Mutating an antibody against ferrous iron transport protein A

A tryptophan, set in a loop between an arginine and a serine, was the landmark of this site on bacterial ferrous iron transport protein A. The binder was an antibody Fv. Structures and effects alike came from computer prediction, and nothing was measured.

Target: MKILSLNLVTSGIPHKIVEIKSGLEARKKLLAMGIHVGDAIIKLNHSRWSPVLIRNVTTRSSKIAIGQGLASKILVGDDQL

Starting antibody: VH: QVQLVQSGAEVRKPGASVTVSCKTSGYTFLFYSIVWVRQAPGQGLEWMGVINPLMGKTYFAQKFKGRVTLTRDTSTSTVFMELSSLRSDDTAIYYCAREIDLSEDAGEDELKMFWGQGTLVTVSS VL: DIVMTQSPLSLPVTPGEAASISCRSSQSLVNKNGNSDLDWYLQKPGQSPQLLIYLASKRATGVPHRFSGSGSGTEFTLKISRVEAEDVGVYYCMQADESYTFGQGTKVEIK

Numbering runs sequentially along each chain. Antibody residues are labelled heavy or light, and unlabelled ones belong to the target. Each mutant was built on the best design so far, the reference, and compared with it.

The first mutant combined heavy tyrosine 32 to phenylalanine, leucine 54 to valine, aspartate 101 to glutamate and leucine 102 to alanine. Heavy Tyr32 had grazed Ser50 and Pro51, heavy Leu54 had rested on Pro51, Ala65 and Ile66, and heavy Asp101 and Leu102 had hydrogen-bonded to the His46 backbone. Predicted binding worsened sharply. No reliable complex emerged, so the blame could not be divided.

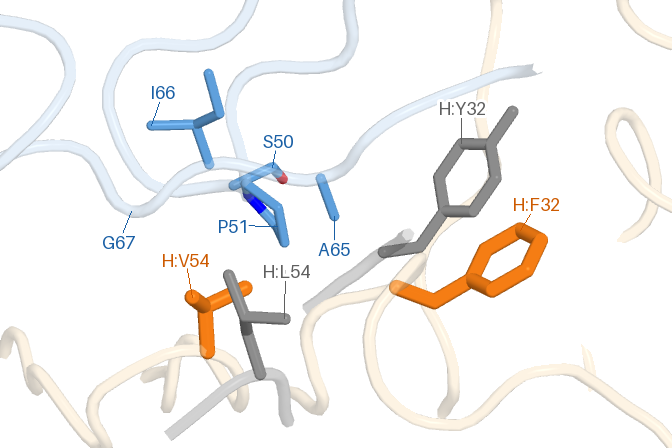
Heavy leucine 54 to valine and tyrosine 32 to phenylalanine near Ser50, Pro51, Ala65 and Ile66, with old side chains gray, new ones orange and target residues blue. Dashes in these pictures mark polar contacts in a single prediction; some don't hold up in repeat predictions, and the text doesn't count them.

Next came heavy serine 33 to alanine. The serine had lain against Trp49 and Ser50, hydrogen-bonding to the Trp49 backbone. The change was predicted to render the antibody more potent at binding, and it became the reference. Alanine gave up that bond but kept the packing and its own backbone bond to Ser50. A small nonpolar group probably suited this tight spot better than a hydroxyl.

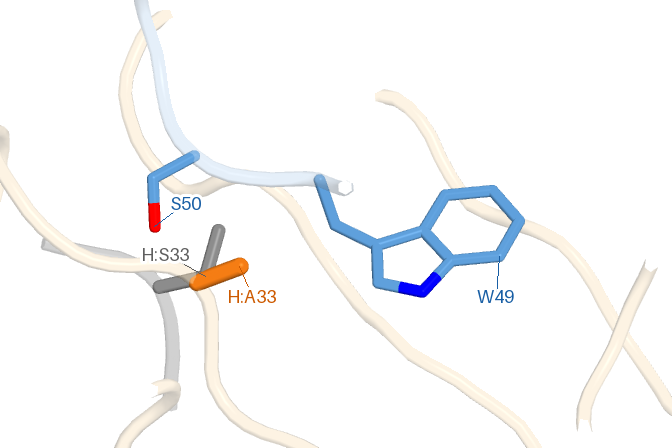
Heavy serine 33 to alanine beside Trp49 and Ser50.

Heavy asparagine 52 to threonine replaced a residue that bonded to the Trp49 backbone and leaned on Pro51. The mutation severely compromised predicted affinity. The model could not place the antibody with confidence, leaving no contacts to explain why.

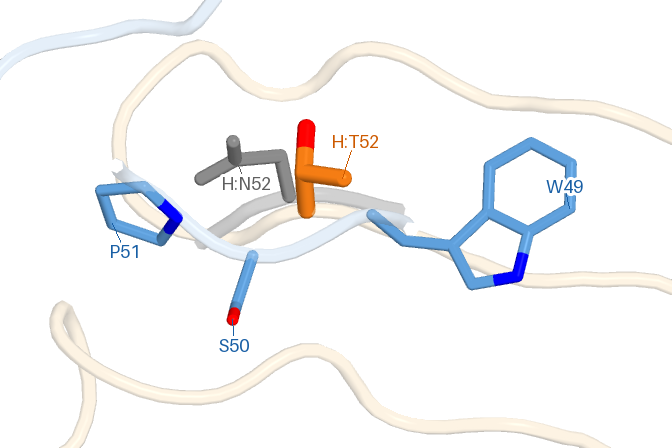
Heavy asparagine 52 to threonine near Trp49, Ser50 and Pro51.

Heavy phenylalanine 31 to tyrosine altered a ring lying across Leu53, Lys63 and Ala65. Computed binding was flat against the reference, which stayed. Tyrosine covered the same patch, and its hydroxyl apparently added little.

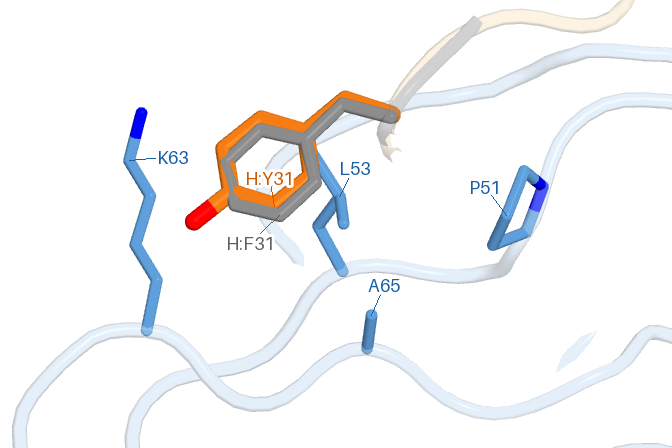
Heavy phenylalanine 31 to tyrosine against Leu53, Lys63 and Ala65.

Heavy methionine 55 to glutamate changed a residue with no lasting target contact. This mutant was expected to bind more avidly and became the reference. The glutamate only brushed Gly67, which hardly explained the gain, though a charge may have suited the edge of a fairly basic surface.

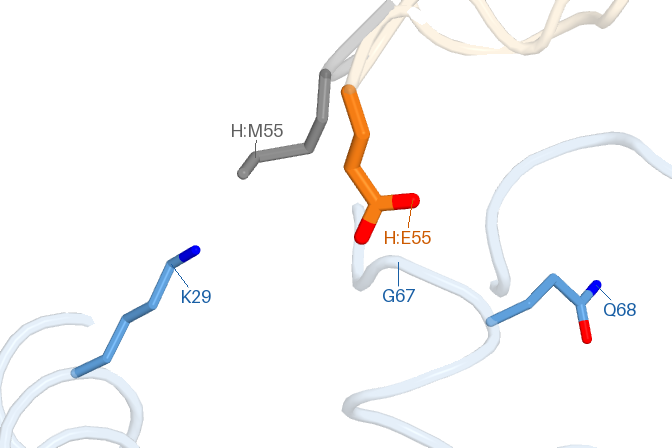
Heavy methionine 55 to glutamate near Lys29, Gly67 and Gln68.

Heavy phenylalanine 31 to tyrosine was tried again on this background, where the ring still met Leu53, Lys63 and Ala65. The variant was predicted to be an equivalent binder and was set aside. Its contacts were unchanged, suggesting that the shared ring did the work.

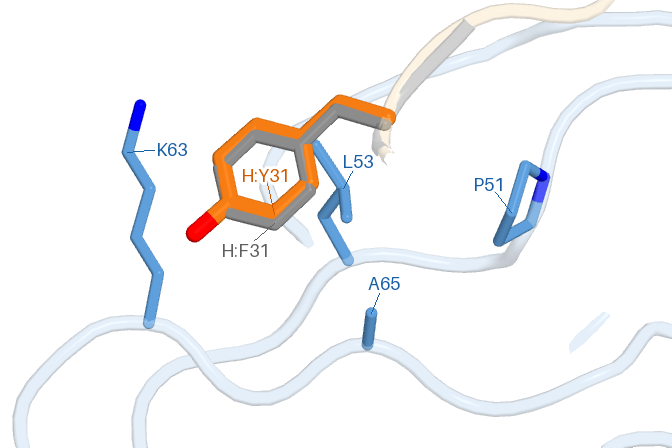
Heavy phenylalanine 31 to tyrosine with Pro51, Leu53, Lys63 and Ala65.

Heavy leucine 30 to isoleucine reshaped a side chain that just reached Pro51. Modelled binding held, and the leucine stayed. Isoleucine made the same glancing contact, probably too peripheral for its branching to matter.

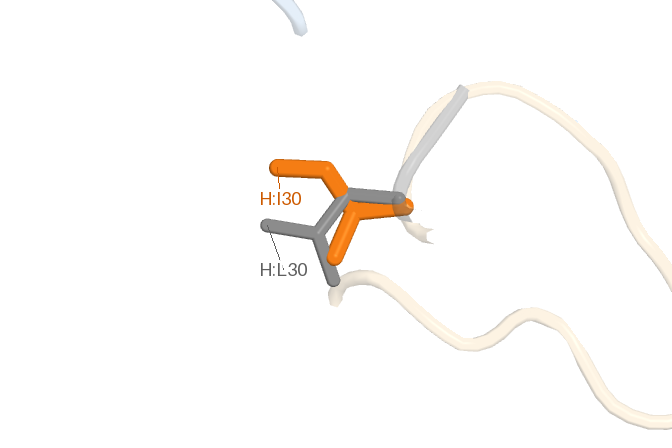
Heavy leucine 30 to isoleucine, with no target residue close enough to draw.

The next mutant joined heavy phenylalanine 31 to tyrosine, asparagine 52 to valine, leucine 102 to tyrosine and aspartate 105 to asparagine. The old residues had respectively covered the Leu53 patch, bonded to the Trp49 backbone, met His46 and skimmed Ser11 and Gly12. Together the mutations were predicted to make binding more potent, and all were carried forward. Heavy Val52 packed on Trp49, heavy Tyr102 kept the backbone bond to His46, and heavy Ile100 gained one to Ser47. No single mutation could be credited. Still, valine resembles threonine in shape and also lacks the amide, so the earlier threonine result may have reflected a hydroxyl where a nonpolar group fitted better.

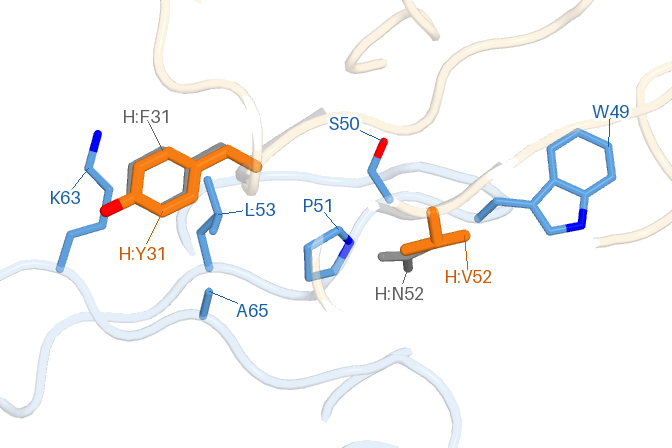
Heavy phenylalanine 31 to tyrosine and asparagine 52 to valine near Trp49, Pro51, Leu53, Lys63 and Ala65.

Heavy aspartate 101 to glutamate and glutamate 104 to asparagine were then combined with light lysine 32 to asparagine and tyrosine 100 to histidine. The originals had contacted Asn45 and the His46 backbone, Ser11 (faintly), Leu8 and Trp49, respectively. The combination heavily compromised computed affinity. Heavy Glu101 lost the His46 bond, heavy Ile100 lost its Ser47 bond, and light Asn32 scarcely reached Leu8, although light His100 still met Trp49. The longer acid may have misaligned the loop, but it was not tested alone.

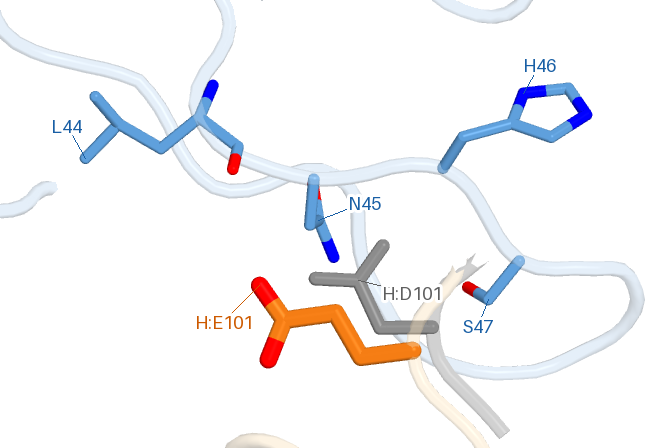
Heavy aspartate 101 to glutamate beside Leu44, Asn45, His46 and Ser47.

Another mutant carried heavy glutamate 99 to arginine, aspartate 101 to threonine and serine 103 to asparagine, plus light aspartate 97 to glutamate. Heavy Glu99 had hydrogen-bonded to the backbone from Arg48 to Ser50 and to the Ser50 side chain. Heavy Asp101 and Ser103 had touched Asn45, and the light Asp97 backbone had bonded to Arg48. Predicted binding was far below the reference, and no trustworthy arrangement was found. Arginine was the obvious suspect, since it cannot replace a carboxylate in accepting hydrogen bonds from backbone amides, but the other mutations may have contributed.

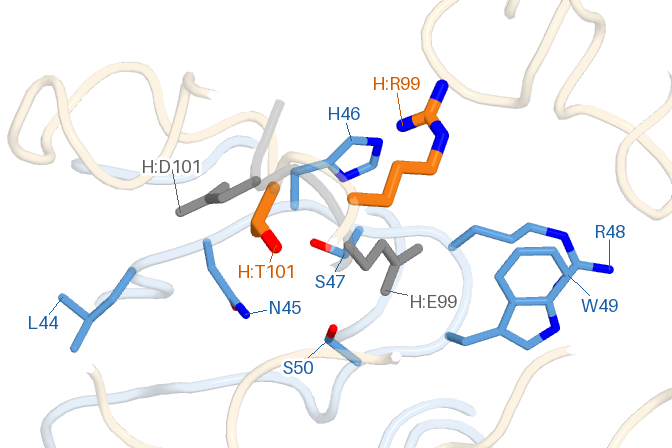
Heavy glutamate 99 to arginine and aspartate 101 to threonine, laid onto the earlier design's pose beside Leu44 through Ser50.

Heavy alanine 33 to lysine changed the residue tucked against Trp49 and backbone-bonded to Ser50. This mutant was expected to bind far less avidly, and it yielded no convincing complex. A long, charged side chain probably had no room where alanine and serine had fitted.

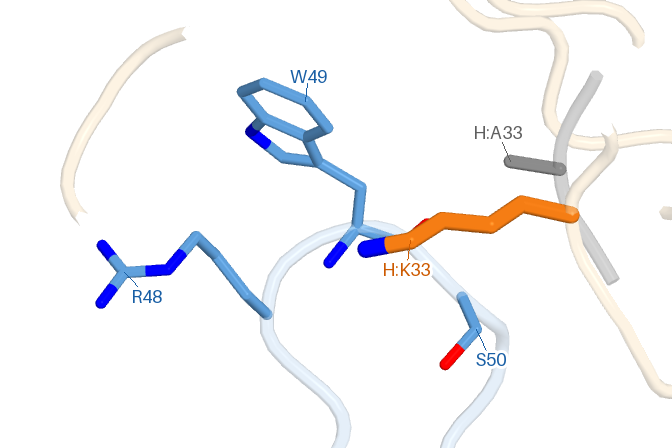
Heavy alanine 33 to lysine beside Arg48, Trp49 and Ser50.

Light asparagine 33 to threonine swapped a residue in faint contact with Leu8 and His46. The variant was modelled as an equivalent binder and was not kept. Threonine brushed only Leu8, so the His46 contact seemed dispensable.

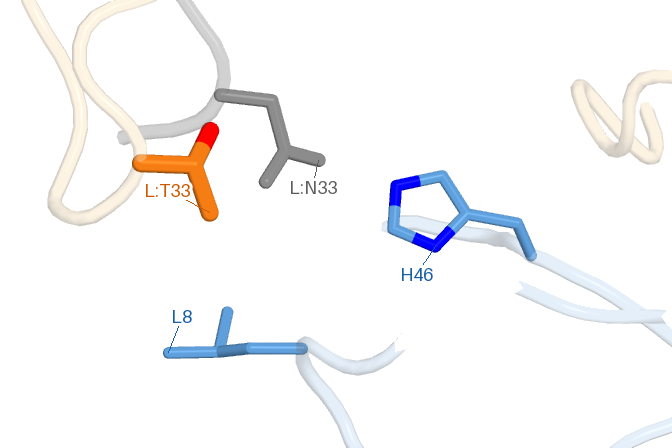
Light asparagine 33 to threonine near Leu8 and His46.

Heavy tyrosine 31 to phenylalanine, tyrosine 32 to isoleucine, tyrosine 59 to phenylalanine and glutamate 99 to aspartate came together. The tyrosines had respectively covered the Leu53 patch, grazed Ser50 and Pro51, and flanked Trp49, while the glutamate bonded along Arg48 to Ser50. Predicted binding worsened greatly. The replacements for the tyrosines kept their contacts apart from Lys63, but heavy Asp99 lost the whole hydrogen-bond network. Though not isolated, the shorter acid was the likeliest cause, having the same charge without the reach.

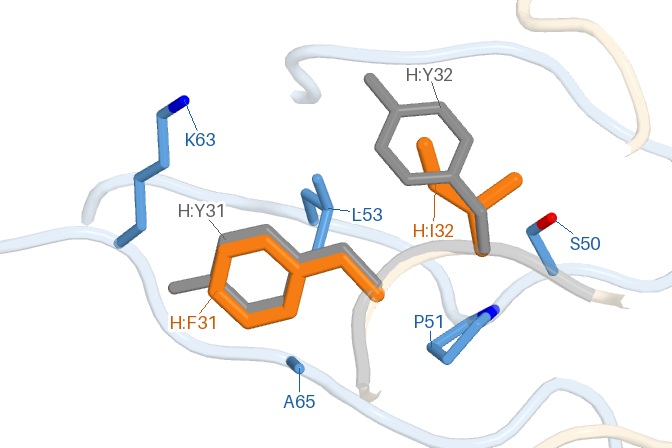
Heavy tyrosine 31 to phenylalanine and tyrosine 32 to isoleucine near Ser50, Pro51, Leu53, Lys63 and Ala65.

Heavy aspartate 101 to tryptophan replaced the acid that lay on Asn45 and bonded to the His46 backbone. It was predicted to leave the antibody less potent at binding. Tryptophan kept Asn45 and reached Leu53, but the His46 bond vanished, as did the bond from heavy Ile100 to Ser47. Extra nonpolar contact apparently could not repay those losses.

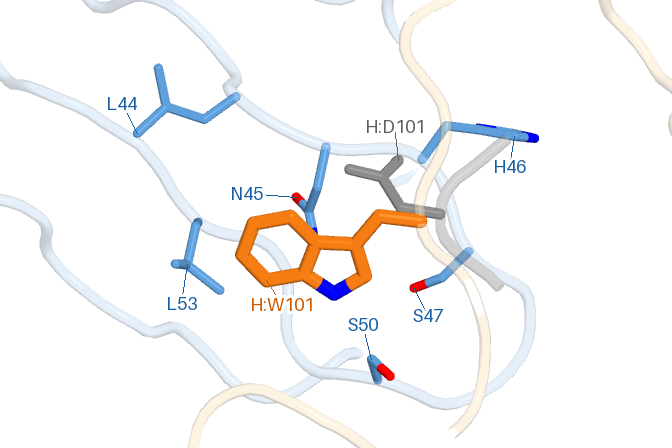
Heavy aspartate 101 to tryptophan near Asn45, His46, Ser47 and Leu53.

Heavy tyrosine 31 to leucine, tyrosine 32 to histidine, glutamate 55 to aspartate and serine 103 to arginine formed the next mutant. The originals had covered the Leu53 patch, grazed Ser50 and Pro51, brushed Gly67 and rested on Asn45. The set badly compromised modelled affinity. Heavy Leu31 retained only Leu53, heavy Asp55 fell out of contact, and heavy Arg103 brought a positive charge close to Lys63. Thinner packing and repulsion could both have hurt.

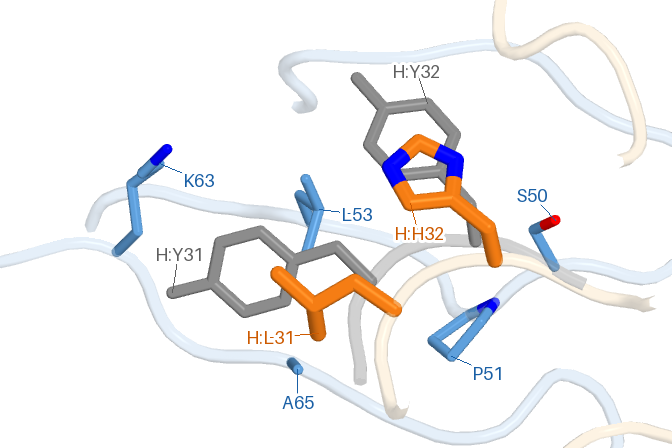
Heavy tyrosine 31 to leucine and tyrosine 32 to histidine near Ser50, Pro51, Leu53, Lys63 and Ala65.

Heavy tyrosine 102 to leucine reverted a residue paired backbone to backbone with His46. Computed binding was level with the reference, so tyrosine stayed. Leucine kept the bond and also packed on His46. The main chain seemed to matter most here, and this tyrosine was unlikely to have driven the earlier joint gain.

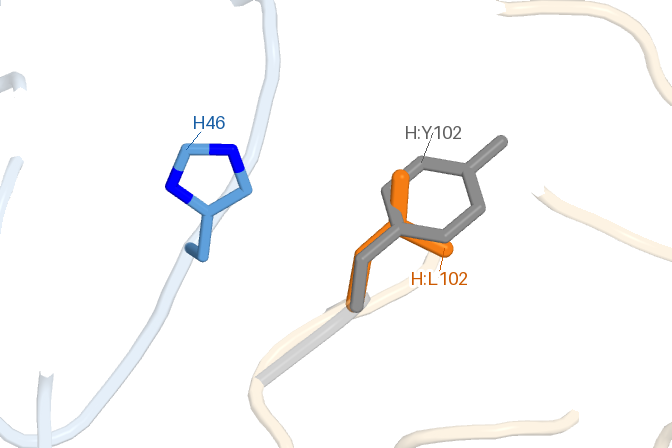
Heavy tyrosine 102 to leucine beside His46.

Heavy serine 103 to aspartate changed a residue resting on Asn45. The mutant was expected to bind much as the reference did and was not adopted. Aspartate kept that contact and added a hydrogen bond to Ser11, perhaps worth little because water could compete for it.

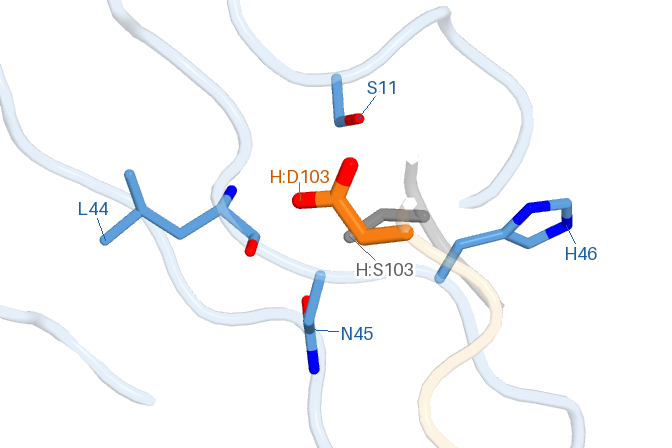
Heavy serine 103 to aspartate near Ser11, Leu44, Asn45 and His46.

Heavy tyrosine 31 to serine removed the ring spanning Leu53, Lys63 and Ala65. The variant was predicted to be a weaker binder than the reference. Serine touched only Leu53, supporting the idea that this patch needed a broad side chain.

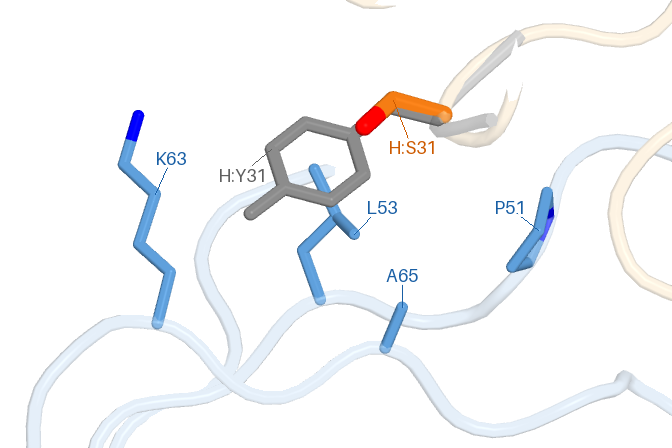
Heavy tyrosine 31 to serine near Pro51, Leu53, Lys63 and Ala65.

The best design overall therefore carried heavy Tyr31, Ala33, Val52, Glu55, Tyr102 and Asn105, with the light chain unchanged. It was predicted to bind far better than the start, through a confidently modelled interface.

Final antibody: VH: QVQLVQSGAEVRKPGASVTVSCKTSGYTFLYYAIVWVRQAPGQGLEWMGVIVPLEGKTYFAQKFKGRVTLTRDTSTSTVFMELSSLRSDDTAIYYCAREIDYSENAGEDELKMFWGQGTLVTVSS VL: DIVMTQSPLSLPVTPGEAASISCRSSQSLVNKNGNSDLDWYLQKPGQSPQLLIYLASKRATGVPHRFSGSGSGTEFTLKISRVEAEDVGVYYCMQADESYTFGQGTKVEIK

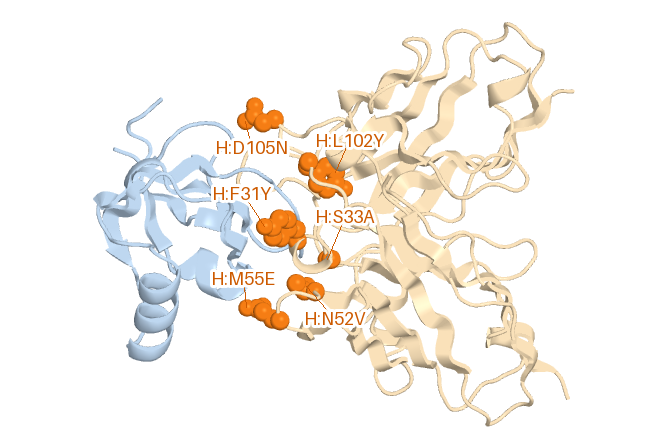
The final complex, with the target pale blue, the antibody pale orange and side chains that differ from the start as orange spheres.

Overall, the predictions favored nonpolar packing around Trp49, supplied by heavy Ala33, Trp47, Val50, Val52 and Tyr59 and light Tyr100, together with hydrogen bonds to the target backbone from His46 to Ser50. Heavy Glu99 and Asp101 provided the side-chain bonds, and every mutant that changed either fared worse, although only heavy 101 was changed alone. The backbones of heavy 100 and 102 completed that pairing. The Leu53, Lys63 and Ala65 patch favored an aromatic ring at heavy 31, either phenylalanine or tyrosine, with heavy Leu54 alongside on Pro51 and Ala65. Glutamate was preferred to methionine at heavy 55, while heavy 30, 102 and 103 and light 33 tolerated the single swaps tried.

The predictions argued against lysine at heavy 33, threonine at heavy 52, a small residue at heavy 31 and tryptophan at heavy 101. Less certainly, since the evidence came from combined mutations, they also disfavored changing the length of either key acid or placing a positive charge near Lys63.